The surface covered by this nanobody on its target, a DUF4031 domain-containing protein from Actinomycetota, was formed mainly by neighbouring helices and a short loop. It combined exposed backbone around glycines with nonpolar side chains, bordered by aspartates and arginines. All structures and outcomes described here were predicted by computer, and binding was never measured.

Target sequence: MTILIDEARWWFDGRKWCHMVSDVSYDELIAFADGLGIPRRGFQGDHYDIPQEYRPDMIAAGAVEVESRELLRRLRGAGLRLSPTERRARTAAAAKNDPD

Starting nanobody: QVQLQESGGGLVQAGGSLRLSCAASGYTDSIASIAWYRQAPGKEREFVAAINRDGRALYADSVKGRFTISRDNAKNTVYLQMNSLKPEDTAVYYCAARVDRRGRLDDYWGQGTQVTVSS

Predicted structure:
């Protein structure tokens, strides 16, 4: 299991957010997030957006802190990086499959 | 909306065992995951273990192989079996429920139960 998480630096809806990926598979990432109760709608095609207040929980459960450039490098190296268009398409599909 | 009550804490010698319970009440159908956390004096809260509604369990590396999380859905109760306890496990243990209702994600916390491991 190799779950990677970066620094919380993006503001949205009054919260800071960070990114969480797997450099192994999307299924590994989804299972990790599900185990910690993060809703599937948080999956953005090739990563989860994680609020800052939950970031320590991800790290404690086994996510490895990396800088954002390294996170992206590892995601690309695993062949899991998607274009913005591909992410939007997967995000739309995930929202339809999550009844919440 | 969701209420959690921890029990089972106490004083135990190193190498001993304890079982903690987290009983959930209220709108329990909205609970996505229940987790145990602990906080020792002067330290930040740290994750111990979590279990989701499908029974998938996750553990902090520091407790893997020693602690087991389980759930009894009929009783809305999650258990933490703690074996091979060490003085470093001394902390207040909290359970927390991560609740997801139609785009709202909130955590609900219990009051905590003290675990003290003497050498």

Residues are numbered sequentially along each chain, not by an antibody scheme. At the start, the binder's CDR1 and CDR2 loops lay along the target stretch from A31 to G37, while CDR3 reached target P39, R41, Y54 and D57. In the binder's framework, Y37 hydrogen-bonded to target D57, and F47 rested on target L36, A60 and A61. Each candidate was made from the best design so far, called the baseline, and compared with it.

The first candidate combined R56→W in CDR2 with L105→I in CDR3, and it underperformed in silico. In the baseline, R56 had touched target A31, while L105 lay against target P39 and Y54 and bonded to Y54 through its backbone. The candidate could not be placed reliably on the target, so its contacts offered no explanation, and neither edit could be blamed individually.

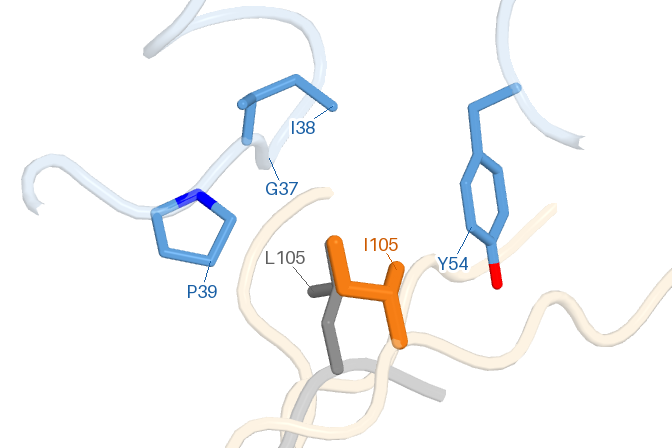
Binder edit L105→I beside target G37, I38, P39 and Y54, with the old side chain gray, the new one orange and target residues blue. In every panel, a dashed line is a polar contact in that particular model; some don't hold up in repeat predictions, and the text doesn't count them.

With G103→P in CDR3, predicted affinity increased, and this candidate became the baseline. The glycine had only grazed target R41 and D100, and the proline was similarly peripheral, near target R15 and R41. Elsewhere, binder R102 moved close to target R41, and binder Y37 lost its packing against target D57. These changes did not explain the gain, but proline restricts the backbone and may have steadied the loop.

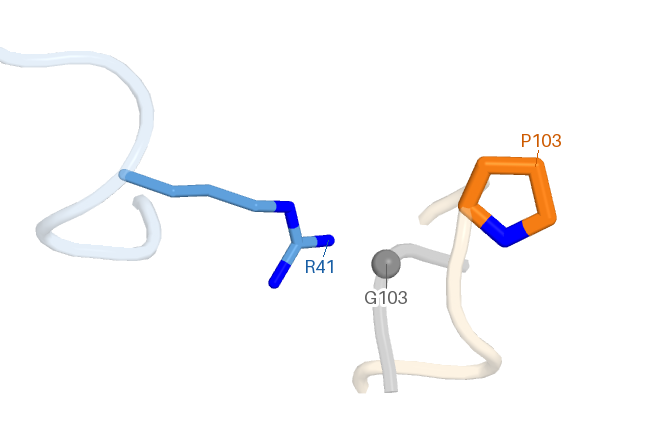
Binder edit G103→P with target R41.

Pairing L58→Y in CDR2 with R102→K in CDR3 was predicted to be severely damaging. L58 had covered target F32, G35 and L36. Tyrosine added hydrogen bonds to the backbone of target A31 and F32 but gave up L36. Lysine remained near the positive charge of target R41 while losing the arginine's packing there and its contacts with target D100, the end of that chain. The new hydrogen bonds evidently did not offset the costs, whichever edit caused them.

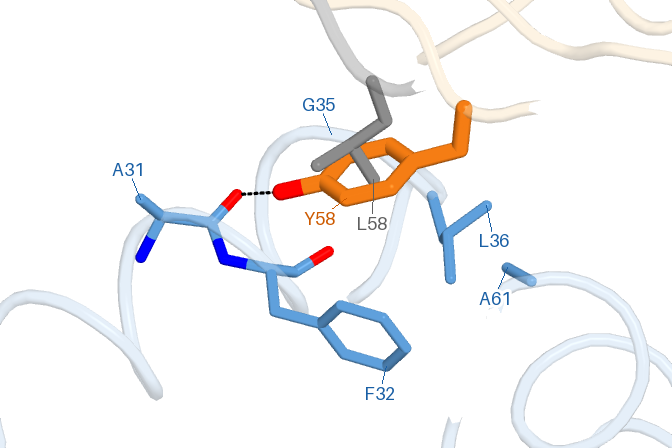
Binder edit L58→Y among target A31, F32, G35, L36 and A61.

A candidate carrying A32→T and S33→A, both in CDR1, outperformed the baseline in silico. Threonine kept the alanine's contact with target G37 and added a hydrogen bond to its backbone. At binder position 33, alanine gave up the serine's bond to the backbone of target G35 and its packing against L36. Binder Y37 and F47 also settled against target D57, and binder N52 gained a hydrogen bond to target D34. The pair may have improved how the whole face was seated, and both edits were carried forward.

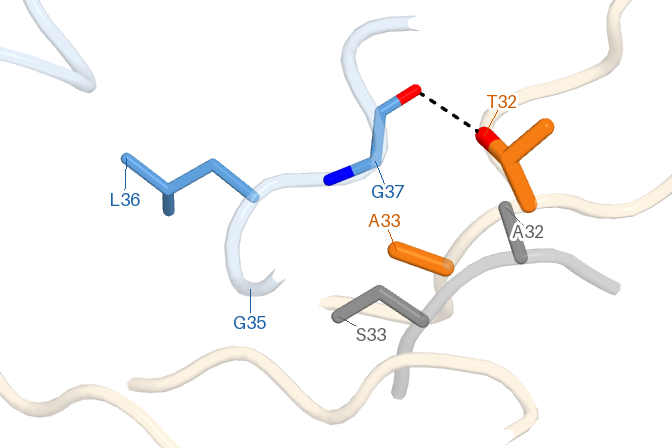
Binder edits A32→T and S33→A along target G35, L36 and G37.

When D106→Y was introduced in CDR3, predicted affinity decreased sharply. The aspartate had lain at the fringe of the interface, just reaching target R15 and Y54, and the tyrosine merely brushed Y54. Such light contacts did not account for so large a loss.

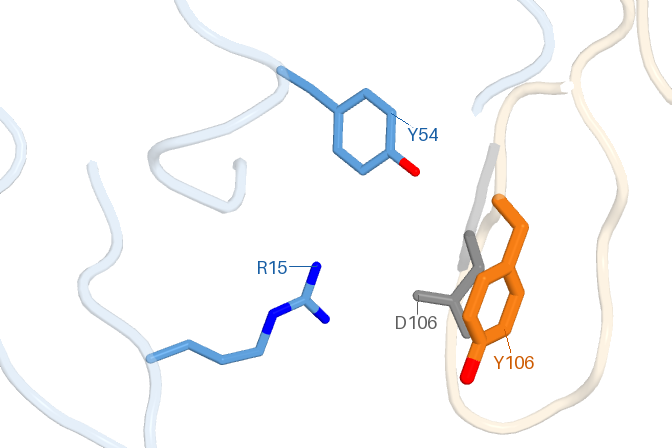
Binder edit D106→Y near target R15 and Y54.

The CDR3 edits D100→T and R102→G together underperformed in silico. Binder D100 had formed a salt bridge with target R41, which the neutral threonine hardly reached. Glycine removed a positive charge near R41 and bonded to that residue through its backbone, but the arginine's contacts with the target's own D100 disappeared, as did a backbone bond from binder P103 to R41. The missing salt bridge was a plausible cause, though the pair did not isolate it.

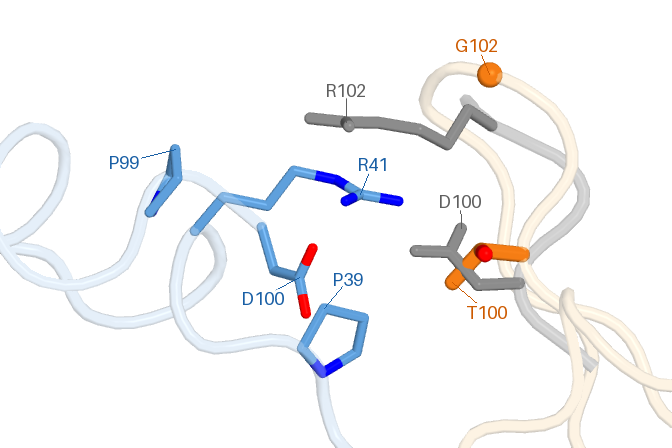
Binder edits D100→T and R102→G with target P39, R41, P99 and D100.

For I51→E with R56→L, both in CDR2, predicted affinity decreased. Binder position 51 scarcely met target G35 with either side chain. Leucine preserved the arginine's packing on target A31 and G35 but not the salt bridge it made to D34 in this baseline, and binder N52 also lost a hydrogen bond to D34. Since position 51 usually points into a nanobody's core, a charge there might also have disturbed the fold.

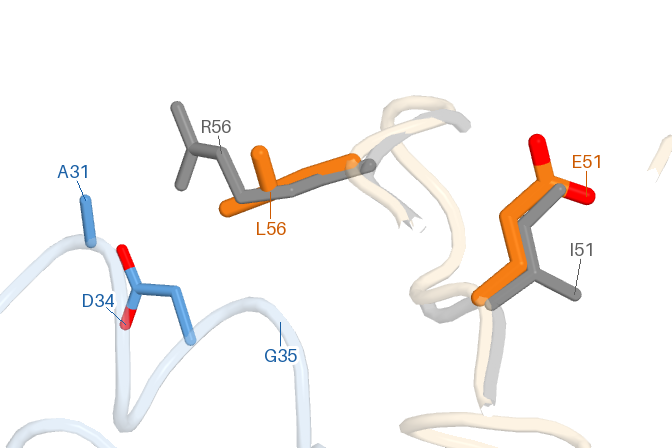
Binder edits I51→E and R56→L near target A31, D34 and G35.

On its own, the binder edit D100→Q was predicted to be highly damaging. Glutamine lay against target P39, but the salt bridge to target R41 was gone. An amide can form hydrogen bonds yet cannot balance an arginine's charge. Together with the threonine candidate, this suggested that the position needed its negative charge, and that polarity alone was insufficient.

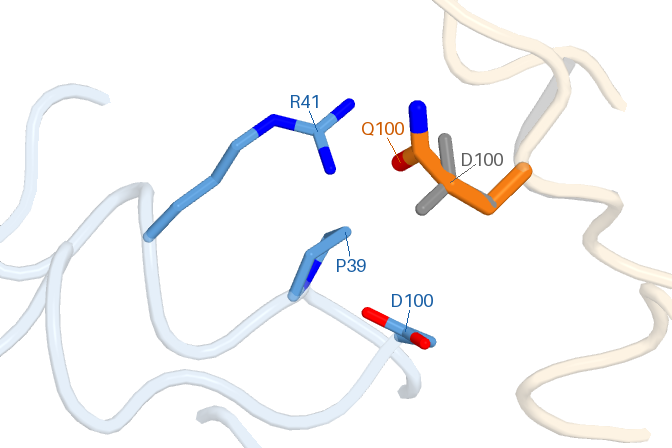
Binder edit D100→Q with target P39, R41 and D100.

The candidate with R104→Y in CDR3 underperformed in silico. Arginine had rested against target R15 despite their like charges, whereas tyrosine spread across target W17, P39, R41 and P51. That looked like a good exchange, but binder P103 lost its backbone bond to target R41. Accommodating the ring may have shifted the loop, a reminder that a broader contact need not improve the interface as a whole.

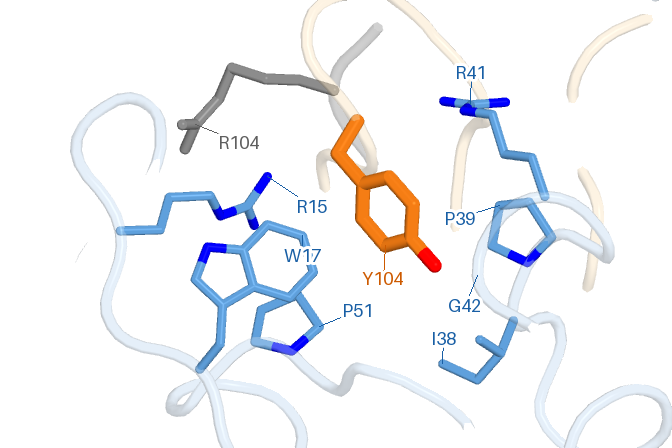
Binder edit R104→Y among target R15, W17, P39, R41 and P51.

After R56→S in CDR2, predicted affinity decreased. The long arginine had stretched over target A31 and G35 and paired with D34, while serine only skimmed G35. This single edit showed that the position mattered to the prediction, although it removed packing and charge at once and could not distinguish between them.

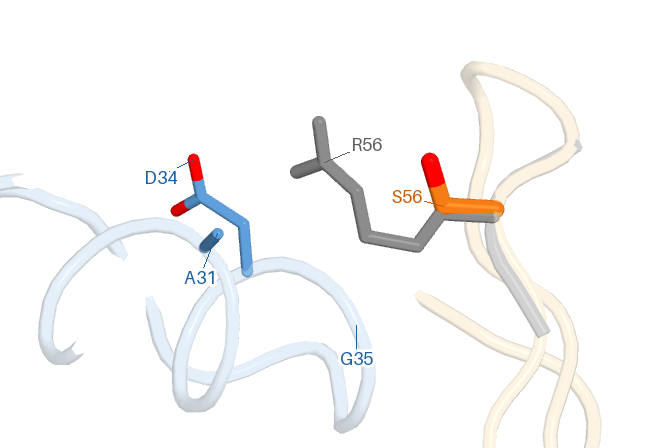
Binder edit R56→S beside target A31, D34 and G35.

Combining A33→L in CDR1 with R98→D in CDR3 was predicted to be very damaging. A33 had sat lightly over target G35, L36 and G37. R98 had bonded to the backbone of target L36, lain against G37 and Y54, and formed a salt bridge with D57. No dependable placement emerged for the candidate. An aspartate might have repelled target D57, and a leucine might have crowded the target backbone, but both ideas remained inferences.

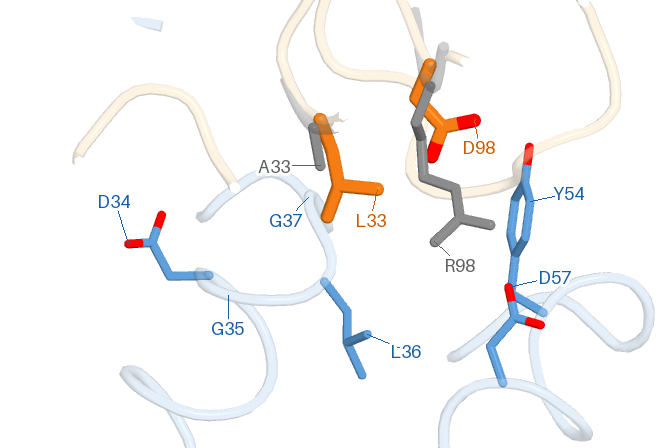
Binder edits A33→L and R98→D, overlaid on the baseline's pose, with target G35, L36, G37, Y54 and D57.

With R98→W alone, the candidate underperformed in silico by a wide margin, and its position on the target was uncertain. Tryptophan offers ample surface but cannot reproduce the arginine's combination of a salt bridge to target D57 and a bond to the backbone of L36. Both replacements tried here were consistent with a need for a long, positive hydrogen-bond donor.

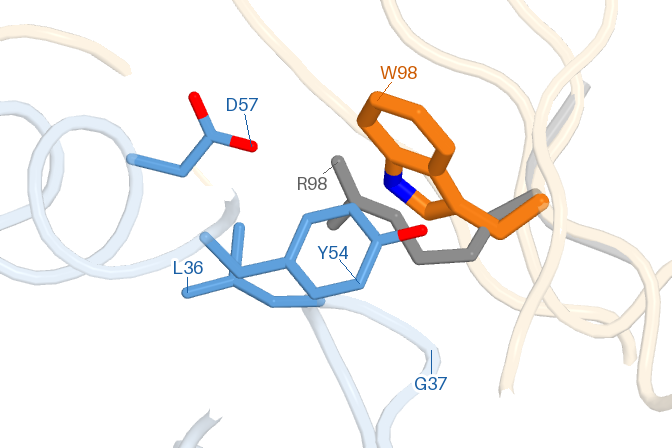
Binder edit R98→W, overlaid on the baseline's pose, with target L36, G37, Y54 and D57.

The CDR3 edit D106→T was predicted to be tolerated, with essentially no change, and the baseline was retained. Like the aspartate, threonine stayed at the margin near target Y54. Binder L105 lost a backbone bond to target R15, and binder R56 lost its salt bridge to target D34. That bridge therefore seemed dispensable, hinting that the earlier R56→S result involved more than charge pairing.

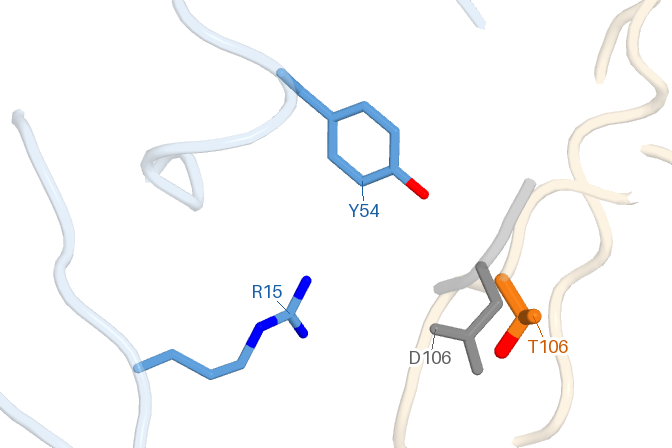
Binder edit D106→T near target R15 and Y54.

Joining R56→I in CDR2 to R102→G in CDR3 decreased predicted affinity. Isoleucine kept contact with target G35 but not with A31 or D34. Glycine hardly reached target R41 and lost the arginine's hold on target D100. Binder N52 also lost a bond to target D34, and binder R104 came away from target R15. Contacts thinned in both loops, so either edit could have been responsible.

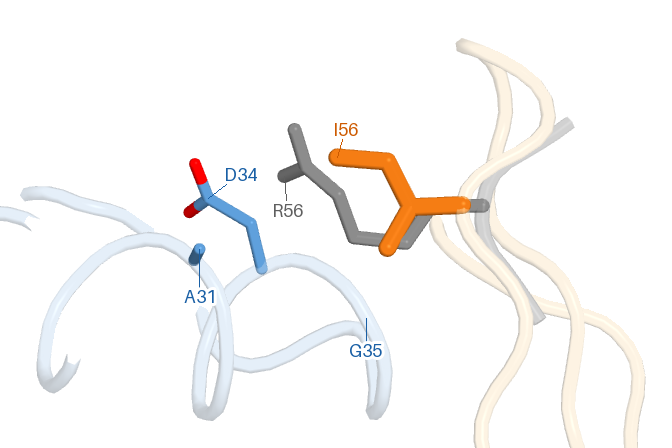
Binder edit R56→I beside target A31, D34 and G35.

The combination of T32→L in CDR1 and D106→Y in CDR3 was predicted to be advantageous and became the baseline. Leucine gave up the threonine's bond to the backbone of target G37 but extended its packing from G37 to P39, a good nonpolar partner. Y106 again only brushed target Y54. Binder R104 gained a bond to the backbone of target D13, while binder F47 left target D57 and binder N52 lost a bond to target D34. Because D106→Y alone had been very damaging on the same baseline, the leucine made the difference between those candidates. Whether the tyrosine helped alongside it remained unknown.

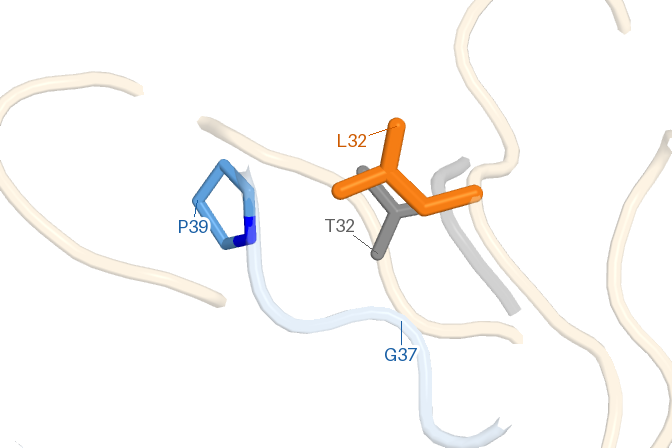
Binder edit T32→L with target G37 and P39.

With A33→N in CDR1, predicted affinity decreased steeply. Where alanine had made only glancing contact, asparagine bonded to the backbone of target G35 and L36 and pressed against G37, while binder R56 lost its packing on G35. Despite the added bonds, the larger side chain may have been difficult to fit so near the target backbone, and burying an amide also costs its interactions with water.

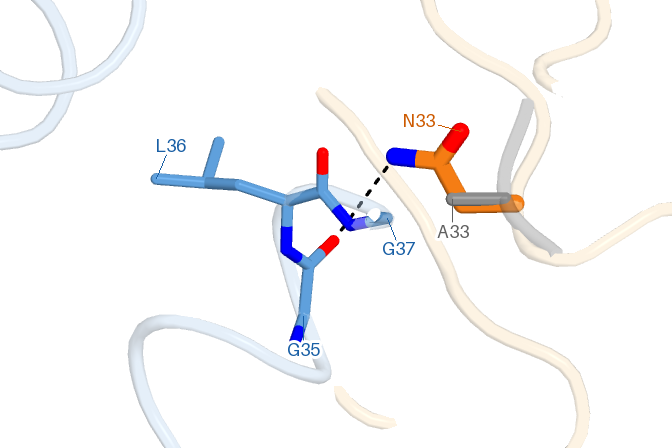
Binder edit A33→N along target G35, L36 and G37.

A candidate bearing L58→D in CDR2 and D107→Y in CDR3 greatly underperformed in silico. L58 had occupied a nonpolar patch formed by target F32, G35, L36 and A61, whereas D107 had scarcely reached target Y54. The new complex was too uncertain for its contacts to be read. Placing a charge on that patch seemed the likelier problem, although the edits were not separated.

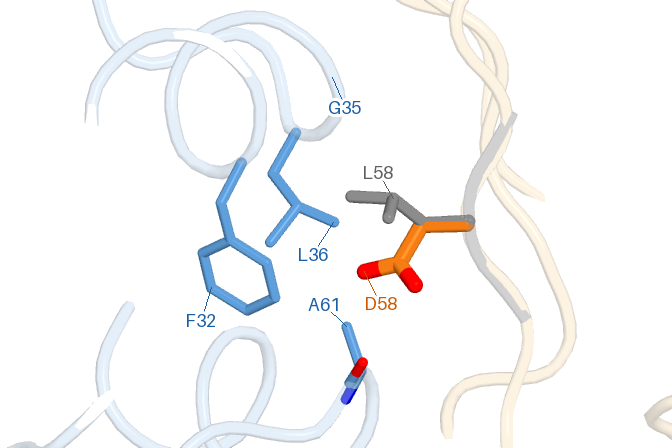
Binder edit L58→D, overlaid on the baseline's pose, with target F32, G35, L36 and A61.

The best design overall was the candidate that introduced T32→L and D106→Y. Relative to the starting nanobody it carried A32→L, S33→A, G103→P and D106→Y. It far outperformed the start in silico, although its interface was predicted with only moderate confidence.

Final nanobody: QVQLQESGGGLVQAGGSLRLSCAASGYTDSILAIAWYRQAPGKEREFVAAINRDGRALYADSVKGRFTISRDNAKNTVYLQMNSLKPEDTAVYYCAARVDRRPRLYDYWGQGTQVTVSS

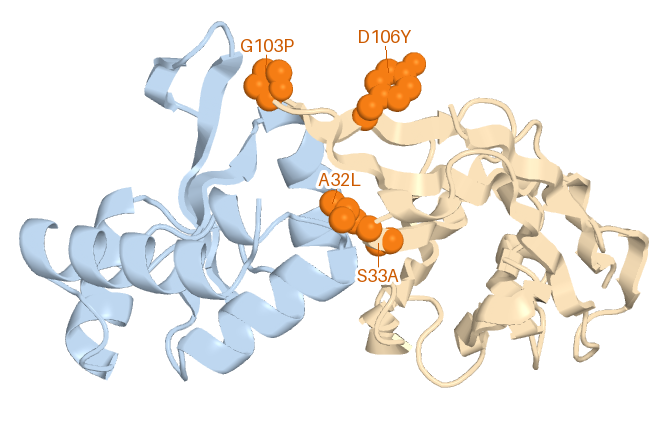
The final complex, with the target pale blue, the binder pale orange and the side chains that differ from the start as orange spheres.

Against this target, the predictions favored a binder with matched charges in CDR3: arginine at position 98, facing target D57 and the backbone of L36, and aspartate at position 100, facing target R41. They favored leucine at binder position 58, over the patch around target F32 and L36, and at binder position 32, against target G37 and P39, although the evidence for both came from paired edits. Binder position 33 did best as a small alanine, position 103 as proline, and positions 56 and 104 as arginines. The effect of position 106 depended on the rest of the design. Binder Y37, F47, N52 and L105 also formed part of the interface but were never edited individually.

The changes to avoid, according to these predictions, were neutralizing binder D100, replacing R98 with an acidic or aromatic residue, enlarging position 33, shortening R56 and, probably, making position 58 polar or charged. Extra hydrogen bonds or a wider aromatic contact did not by themselves raise predicted affinity, and were best judged alongside what the rest of the interface lost.